# Nanobody replacements against ribosomal protein uS8

The target is small ribosomal subunit protein uS8 from Phytoplasma.

Target sequence: MNVNPIADLLTRIRNANIMYYEKVLVPSSKLKINILEVLKKEGFIKDFRLDKKLKNILIQLKYDLTKKRAITGLKRVSKYVTIAKIPRVLNGLGIALISTSKGILTDYQALSQGVGGQVLAYIW

Starting nanobody, numbered sequentially along the chain: QLQLVESGGGLVQAGGSMRLSCAASGSISGYRFGWHRQAPGKQRELVAAIYWDPPRYDDSVKGRFTISRDNTKNTVYLQMNSLKVEDTAVYYCARLYFVPPESLYWGQGTQVTVSS

Co-folded model of the target and the binder:
Amino acid sequence: MNVNPIADLLTRIRNANIMYYEKVLVPSSKLKINILEVLKKEGFIKDFRLDKKLKNILIQLKYDLTKKRAITGLKRVSKYVTIAKIPRVLNGLGIALISTSKGILTDYQALSQGVGGQVLAYIW
Amino acid sequence: QLQLVESGGGLVQAGGSMRLSCAASGSISGYRFGWHRQAPGKQRELVAAIYWDPPRYDDSVKGRFTISRDNTKNTVYLQMNSLKVEDTAVYYCARLYFVPPESLYWGQGTQVTVSS
Repeated sequence: MNVNPIADLLTRIRNANIMYYEKVLVPSSKLKINILEVLKKEGFIKDFRLDKKLKNILIQLKYDLTKKRAITGLKRVSKYVTIAKIPRVLNGLGIALISTSKGILTDYQALSQGVGGQVLAYIW
Repeated sequence: QLQLVESGGGLVQAGGSMRLSCAASGSISGYRFGWHRQAPGKQRELVAAIYWDPPRYDDSVKGRFTISRDNTKNTVYLQMNSLKVEDTAVYYCARLYFVPPESLYWGQGTQVTVSS
């Protein structure tokens, strides 16, 4: 049974974030690693670490002392956009994750690199 | 009601430096802030964001601009170094508003003009 692995990853992150869990464990894949690299670089997660032996990724979620979440919201989408139609999320304070010919990019990176692609999620 | 007031803009020669301030009428602790800019004829775009370390920067300003905050003064700053003519814009401070639907509180803006 093939389940959309990106949808599964994002759902697990969203559910854990709602519950204020510190860590999320997911099965490893190269696509998930690429997504998590973007989320870490953009400040939405604290870190992630590969467990090559168990083929898992341990994701560390990010909260402040007043229980504000680094990820305020996450909406899964699936639509193709040209460079002219790349969405902006909260005027750039959020991001759109976009699968492109140049890899998993943010809306910023996709615009800068001049590529469109499939929007996977909005994160803010 | 939250008020955000930008200051520190003006005219500066290319290669120069300038520091923008965004004074908030209430506490800034625990809130996500951004500096945005709008060049003539262009859309308003994020320049830098701060919530947690490390801050986020647009690629065009990385290494030249630094966003910071002082929670005791309820102020967010944008230090701009090595300014280019392309940095000319109205600069706006924004804060994320958490009550759904999520939106932004905006300041009035401050003009930055970089001359060659």

Every structure and outcome here is a computed prediction, and nothing has been measured.

## Trial 1: L104E

The starting nanobody has no reliable placement on the target, so L104 in its CDR3 loop has no assignable contacts. Does it bind better with L104E? No, it is predicted to bind worse. The placement stays uncertain, so contacts cannot explain why. The start remains the working design.

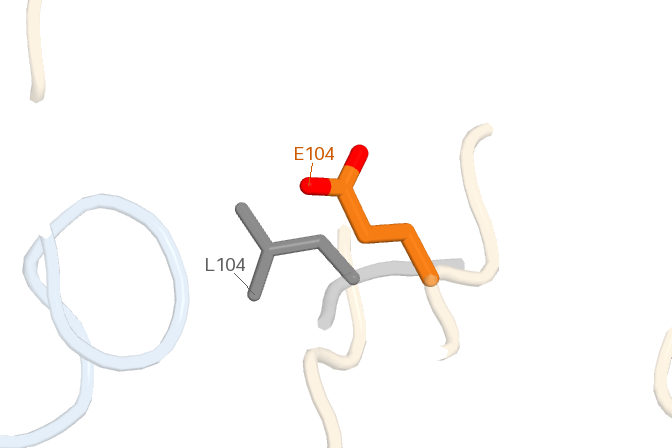
L104E, with the old binder overlaid on the new pose, the old side chain gray and the new one orange; target residues, blue elsewhere, are too distant to draw. Throughout, dashed lines are the polar contacts of just the one model drawn; the text follows the consensus of the predictions, so the two can differ.

## Trial 2: E102F

CDR3's E102 likewise has no trustworthy contacts. Is E102F at least as good as the working design? Yes, it is predicted to surpass it, and is carried forward. F102 rests against target T72 and W124, a patch that probably suits an aromatic ring better than a charge.

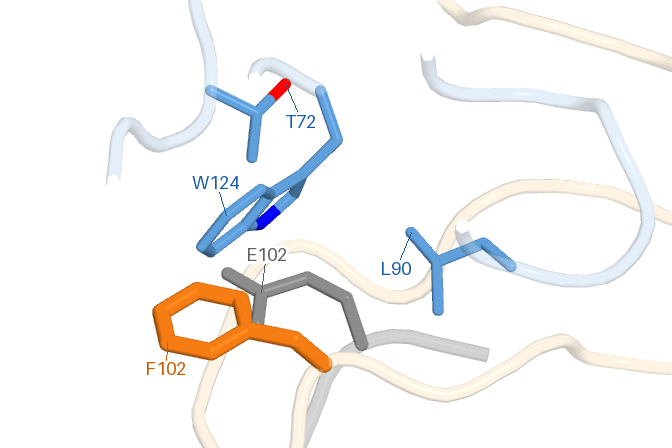
E102F with target T72, L90 and W124.

## Trial 3: A49V

A49 in CDR2 grazes target L93. Does A49V give the target a stronger partner? No, the prediction is an equivalent one, so alanine stays. Valine sits more fully against L93, and binder F102 reaches target L90, but the extra hydrophobic contact brings no evident benefit.

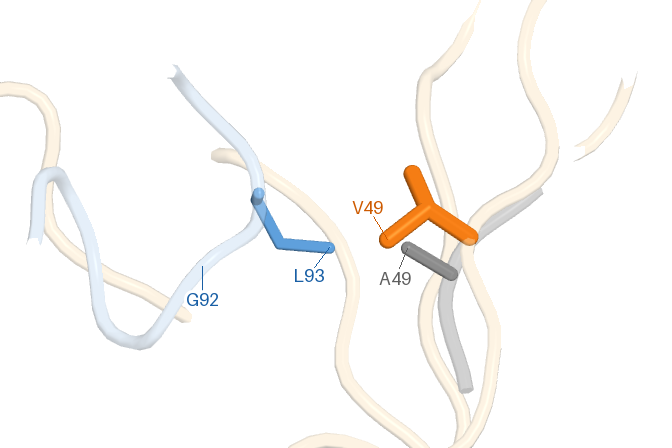
A49V with target G92 and L93.

## Trial 4: F102L

Binder F102 lies against target T72 and W124. Does F102L improve binding? No, predicted binding is worse. Leucine keeps W124 but loses T72. Elsewhere, binder H36 and Y51 meet target N91 and R69 respectively, while binder Y31 leaves target K68. Leucine likely covers the patch less well than a broad ring.

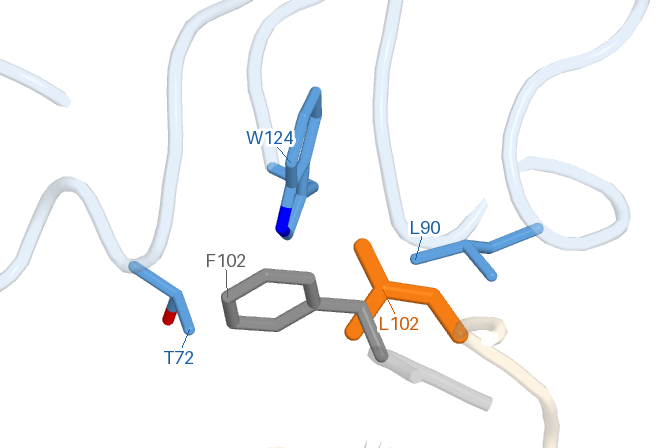
F102L with target T72, L90 and W124.

## Trial 5: R56K

R56 in CDR2 hydrogen-bonds to the target's G92 backbone and leans on its Y108. Does R56K keep up with the working design? Yes, it is predicted to match it, though arginine stays. Lysine trades those contacts for a salt bridge with target E42, which may compensate.

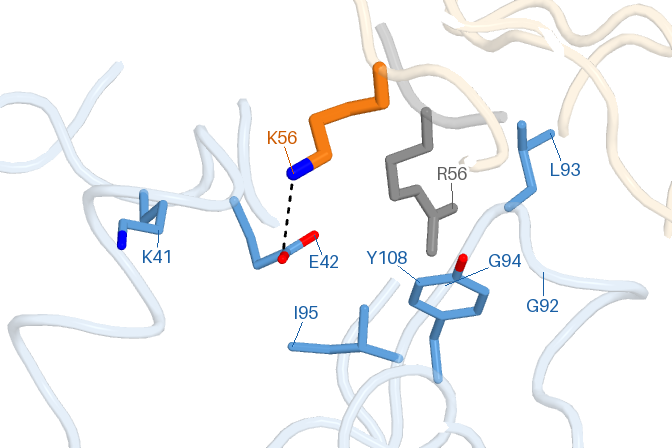
R56K with nearby target residues, including E42, G92 and Y108.

## Trial 6: Y31D

Y31 in CDR1 rests on target K68. Does Y31D make a stronger partner? No, it is modelled as a weaker one. Aspartate forms a salt bridge with K68, while binder L96 loses target T72. The charge pair apparently does not repay the lost packing.

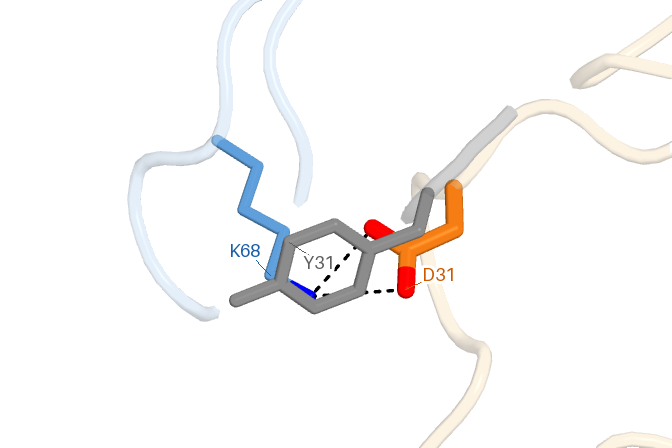
Y31D with target K68.

## Trial 7: D53G

D53 in CDR2 just brushes target G43. Does the nanobody bind better with D53G? Yes, predicted binding improves, and the replacement is kept. Glycine lightly contacts target E42 and G43, and binder W52 gains contact with target R69. Removing the side chain may let the loop settle more favorably.

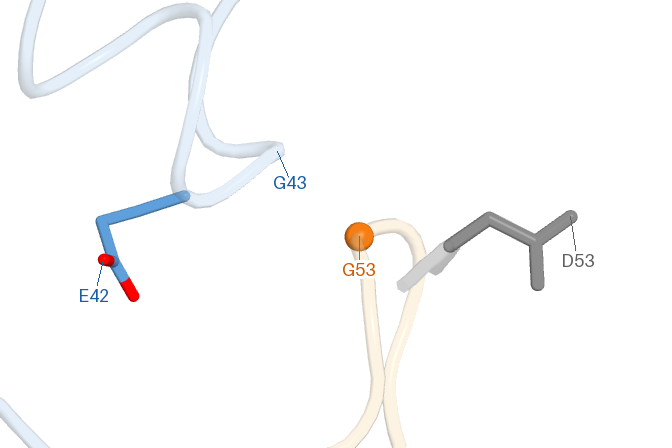
D53G with target E42 and G43.

## Trial 8: L96D

L96 in CDR3 nestles among target T72, L90 and W124. Does L96D clear the bar set by the working design? No, it is predicted to fall far short. The nanobody can no longer be placed reliably, plausibly because burying a charge in this largely hydrophobic patch is costly.

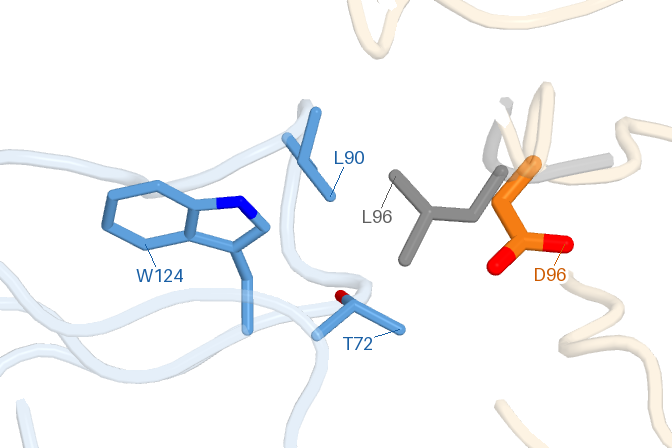
L96D with target T72, L90 and W124.

## Trial 9: F98L

F98 in CDR3 contacts target K68. Does F98L offer the target a stronger partner? Yes, it is predicted to be stronger, and becomes the working design. Leucine touches both K68 and T72 of the target, and binder W52 also reaches K68. The smaller, branched side chain may fit this spot better.

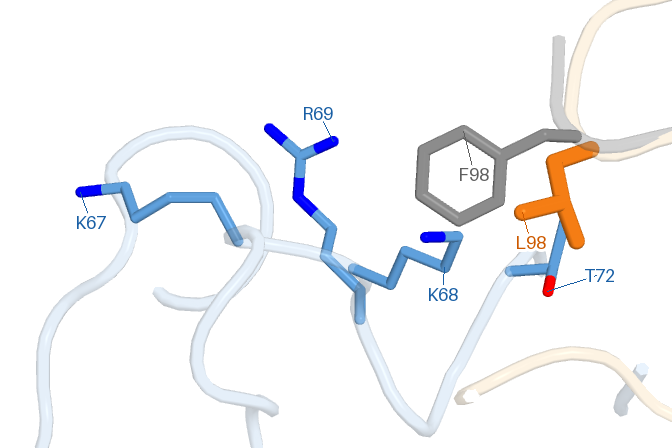
F98L with target K67, K68, R69 and T72.

## Trial 10: R56Y

Binder R56 still engages the target's G92 backbone and Y108. Is binding better with R56Y? No, it is predicted to be far worse. Tyrosine keeps the Y108 contact but loses the hydrogen bond, and binder Y51 leaves target F44. Since lysine is tolerated, this position probably needs a flexible, positively charged side chain.

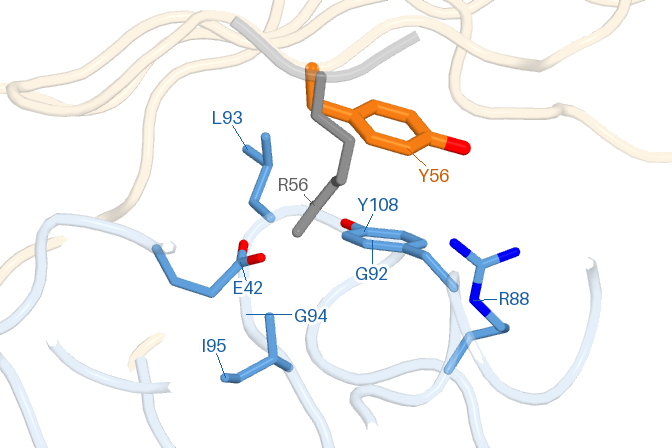
R56Y with nearby target residues, including E42, G92 and Y108.

## Trial 11: Y51R

Y51 in CDR2 lies against target F44 and A70 and hydrogen-bonds to the target backbone at R69 and A70. Is Y51R at least as good? Yes, it surpasses the working design in the prediction and is carried forward.

Arginine forms a salt bridge with target E42. Binder R32 also shifts, leaving target F44 and L93 to hydrogen-bond with target T72 and the A70 backbone. The gain could come from the charge pair, the rearrangement or both.

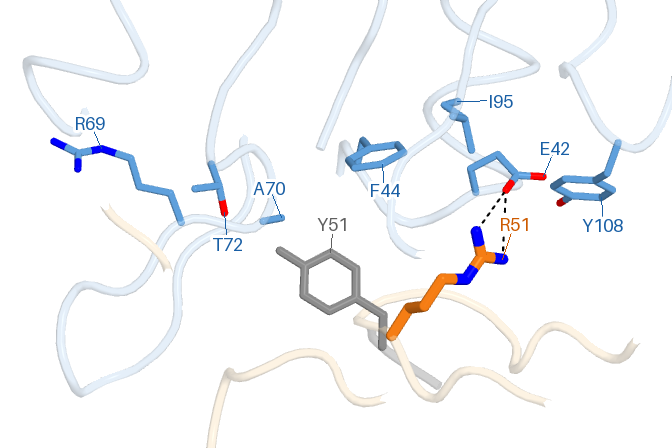
Y51R with nearby target residues, including E42, F44, R69, A70 and T72.

## Trial 12: G53D

Binder G53 skims target E42 and G43. Does restoring aspartate with G53D make a stronger partner? No, the prediction is a far weaker one. Aspartate only grazes target K62, and binder R51 loses its salt bridge. Binder R32 gives up target T72 and returns to F44 and L93. A side chain here probably disturbs the loop, and its negative charge may add to the cost near E42.

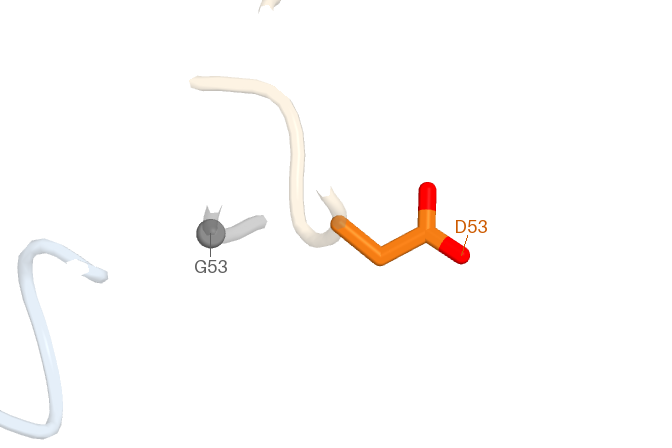
G53D, with the old binder overlaid on the new pose and no target residue near enough to draw.

## Trial 13: F33M

F33 in CDR1 makes only glancing contact with target L93. Does F33M bind better? No, computed binding is worse. Methionine touches L93 just as lightly, and binder L96 gains contact with target T72, so the contacts do not explain the loss.

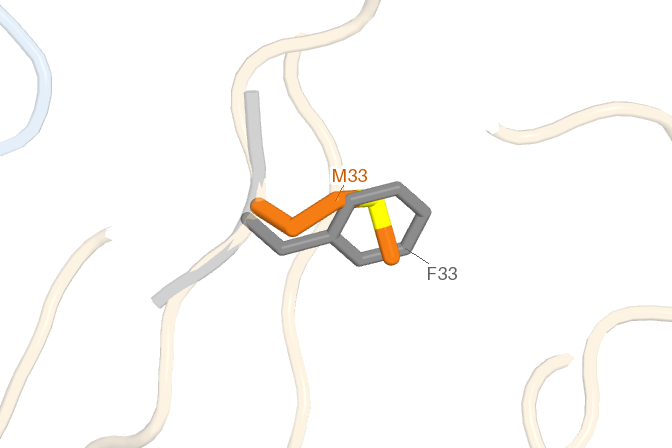
F33M, with no target residue near enough to draw.

## Trial 14: F102W

Binder F102 sits on target T72 and W124. Does F102W measure up to the working design? Yes, it is predicted to match it, though phenylalanine stays. Tryptophan keeps those contacts and adds target L90. An aromatic face seems to matter more than extra size.

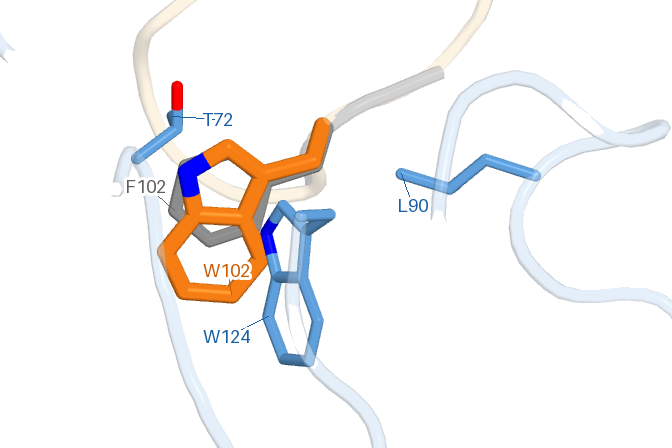
F102W with target T72, L90 and W124.

## Trial 15: L98S

Binder L98 rests against target K68 and T72. Does L98S give a stronger partner? No, it is expected to be weaker. Serine loses K68 and scarcely reaches T72. It is probably too short and polar to fill the space that leucine occupies.

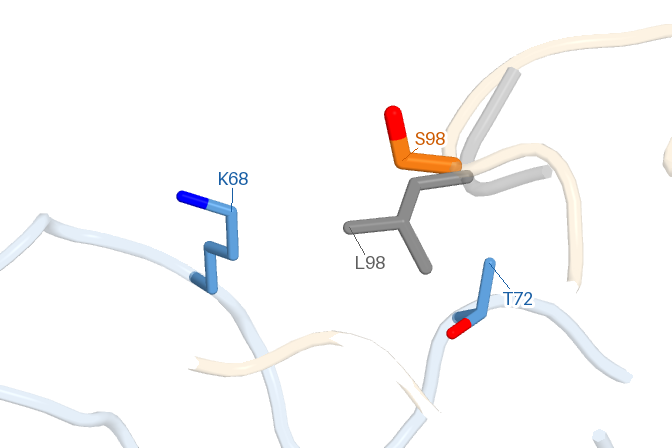
L98S with target K68 and T72.

## Trial 16: L96Q

In the current working design, L96 lies against target L90. Does L96Q hold its own? No, it is predicted to fall short. Glutamine keeps the L90 contact and hydrogen-bonds to target T72, but that bond may not repay stripping water from its amide. As with aspartate, the result suggests a preference for a nonpolar side chain.

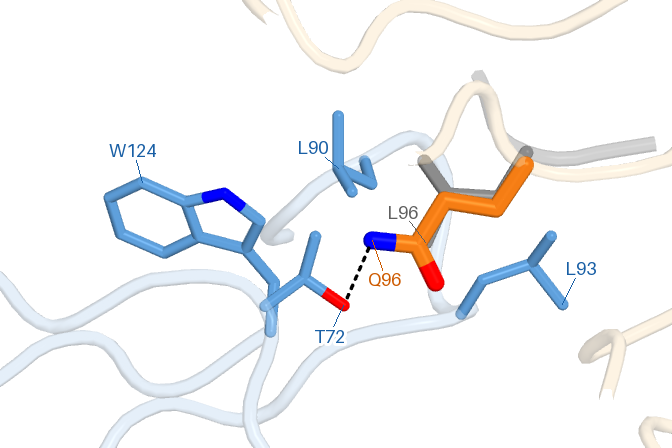
L96Q with target T72, L90, L93 and W124.

## Trial 17: G53A

Binder G53 lightly touches target E42 and G43. Does the nanobody bind better with G53A? No, predicted binding is worse. Alanine brushes target K41, E42 and G43. Binder R51 loses its salt bridge, binder W52 loses target K68, and binder R32 again swaps target T72 for F44 and L93. Even a methyl group appears disruptive, suggesting that the loop needs glycine's small size or backbone freedom.

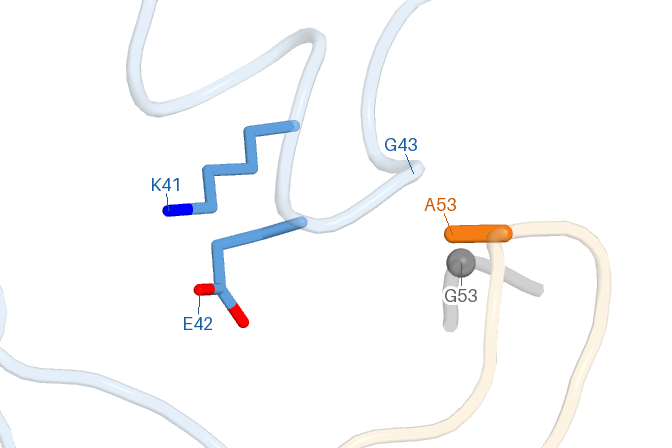
G53A with target K41, E42 and G43.

## The design with E102F, D53G, F98L and Y51R

The best design in the series carries these four replacements and is predicted to bind far better than the start.

Final sequence: QLQLVESGGGLVQAGGSMRLSCAASGSISGYRFGWHRQAPGKQRELVAAIRWGPPRYDDSVKGRFTISRDNTKNTVYLQMNSLKVEDTAVYYCARLYLVPPFSLYWGQGTQVTVSS

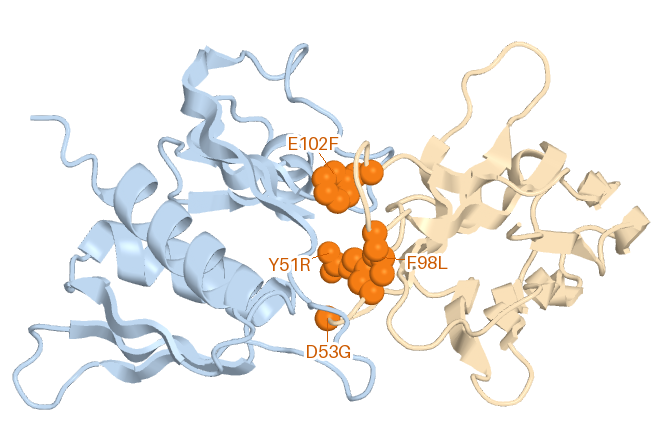
The final complex, with the target pale blue, the binder pale orange and side chains that differ from the start as orange spheres.

## What this target wants from a binder

In CDR3, the predictions favor hydrophobic side chains: an aromatic ring at 102 against target T72 and W124, leucine at 96 against target L90, and leucine at 98 against target K68 and T72. Binder L104 extends this surface over target L90, N91 and L93.

In CDR2, they favor positive charges, with arginine at 51 pairing with target E42 and either arginine or lysine at 56. Glycine at 53 appears to support both the R51 salt bridge and binder W52, which lies across target K62 to D64 and K68 to A70.

In CDR1, they favor keeping Y31 against target K68, and also F33 despite its slight contact. Binder R32 supplies hydrogen bonds to target A70 and T72. Framework residues H36, L46 and W106 meet the target's loop at N91 and G92, though no trial varies them.

The predictions argue against acidic residues at binder positions 31, 53, 96, 102 and 104, polar replacements for the leucines at 96 and 98, tyrosine at 56, and even a small side chain at 53.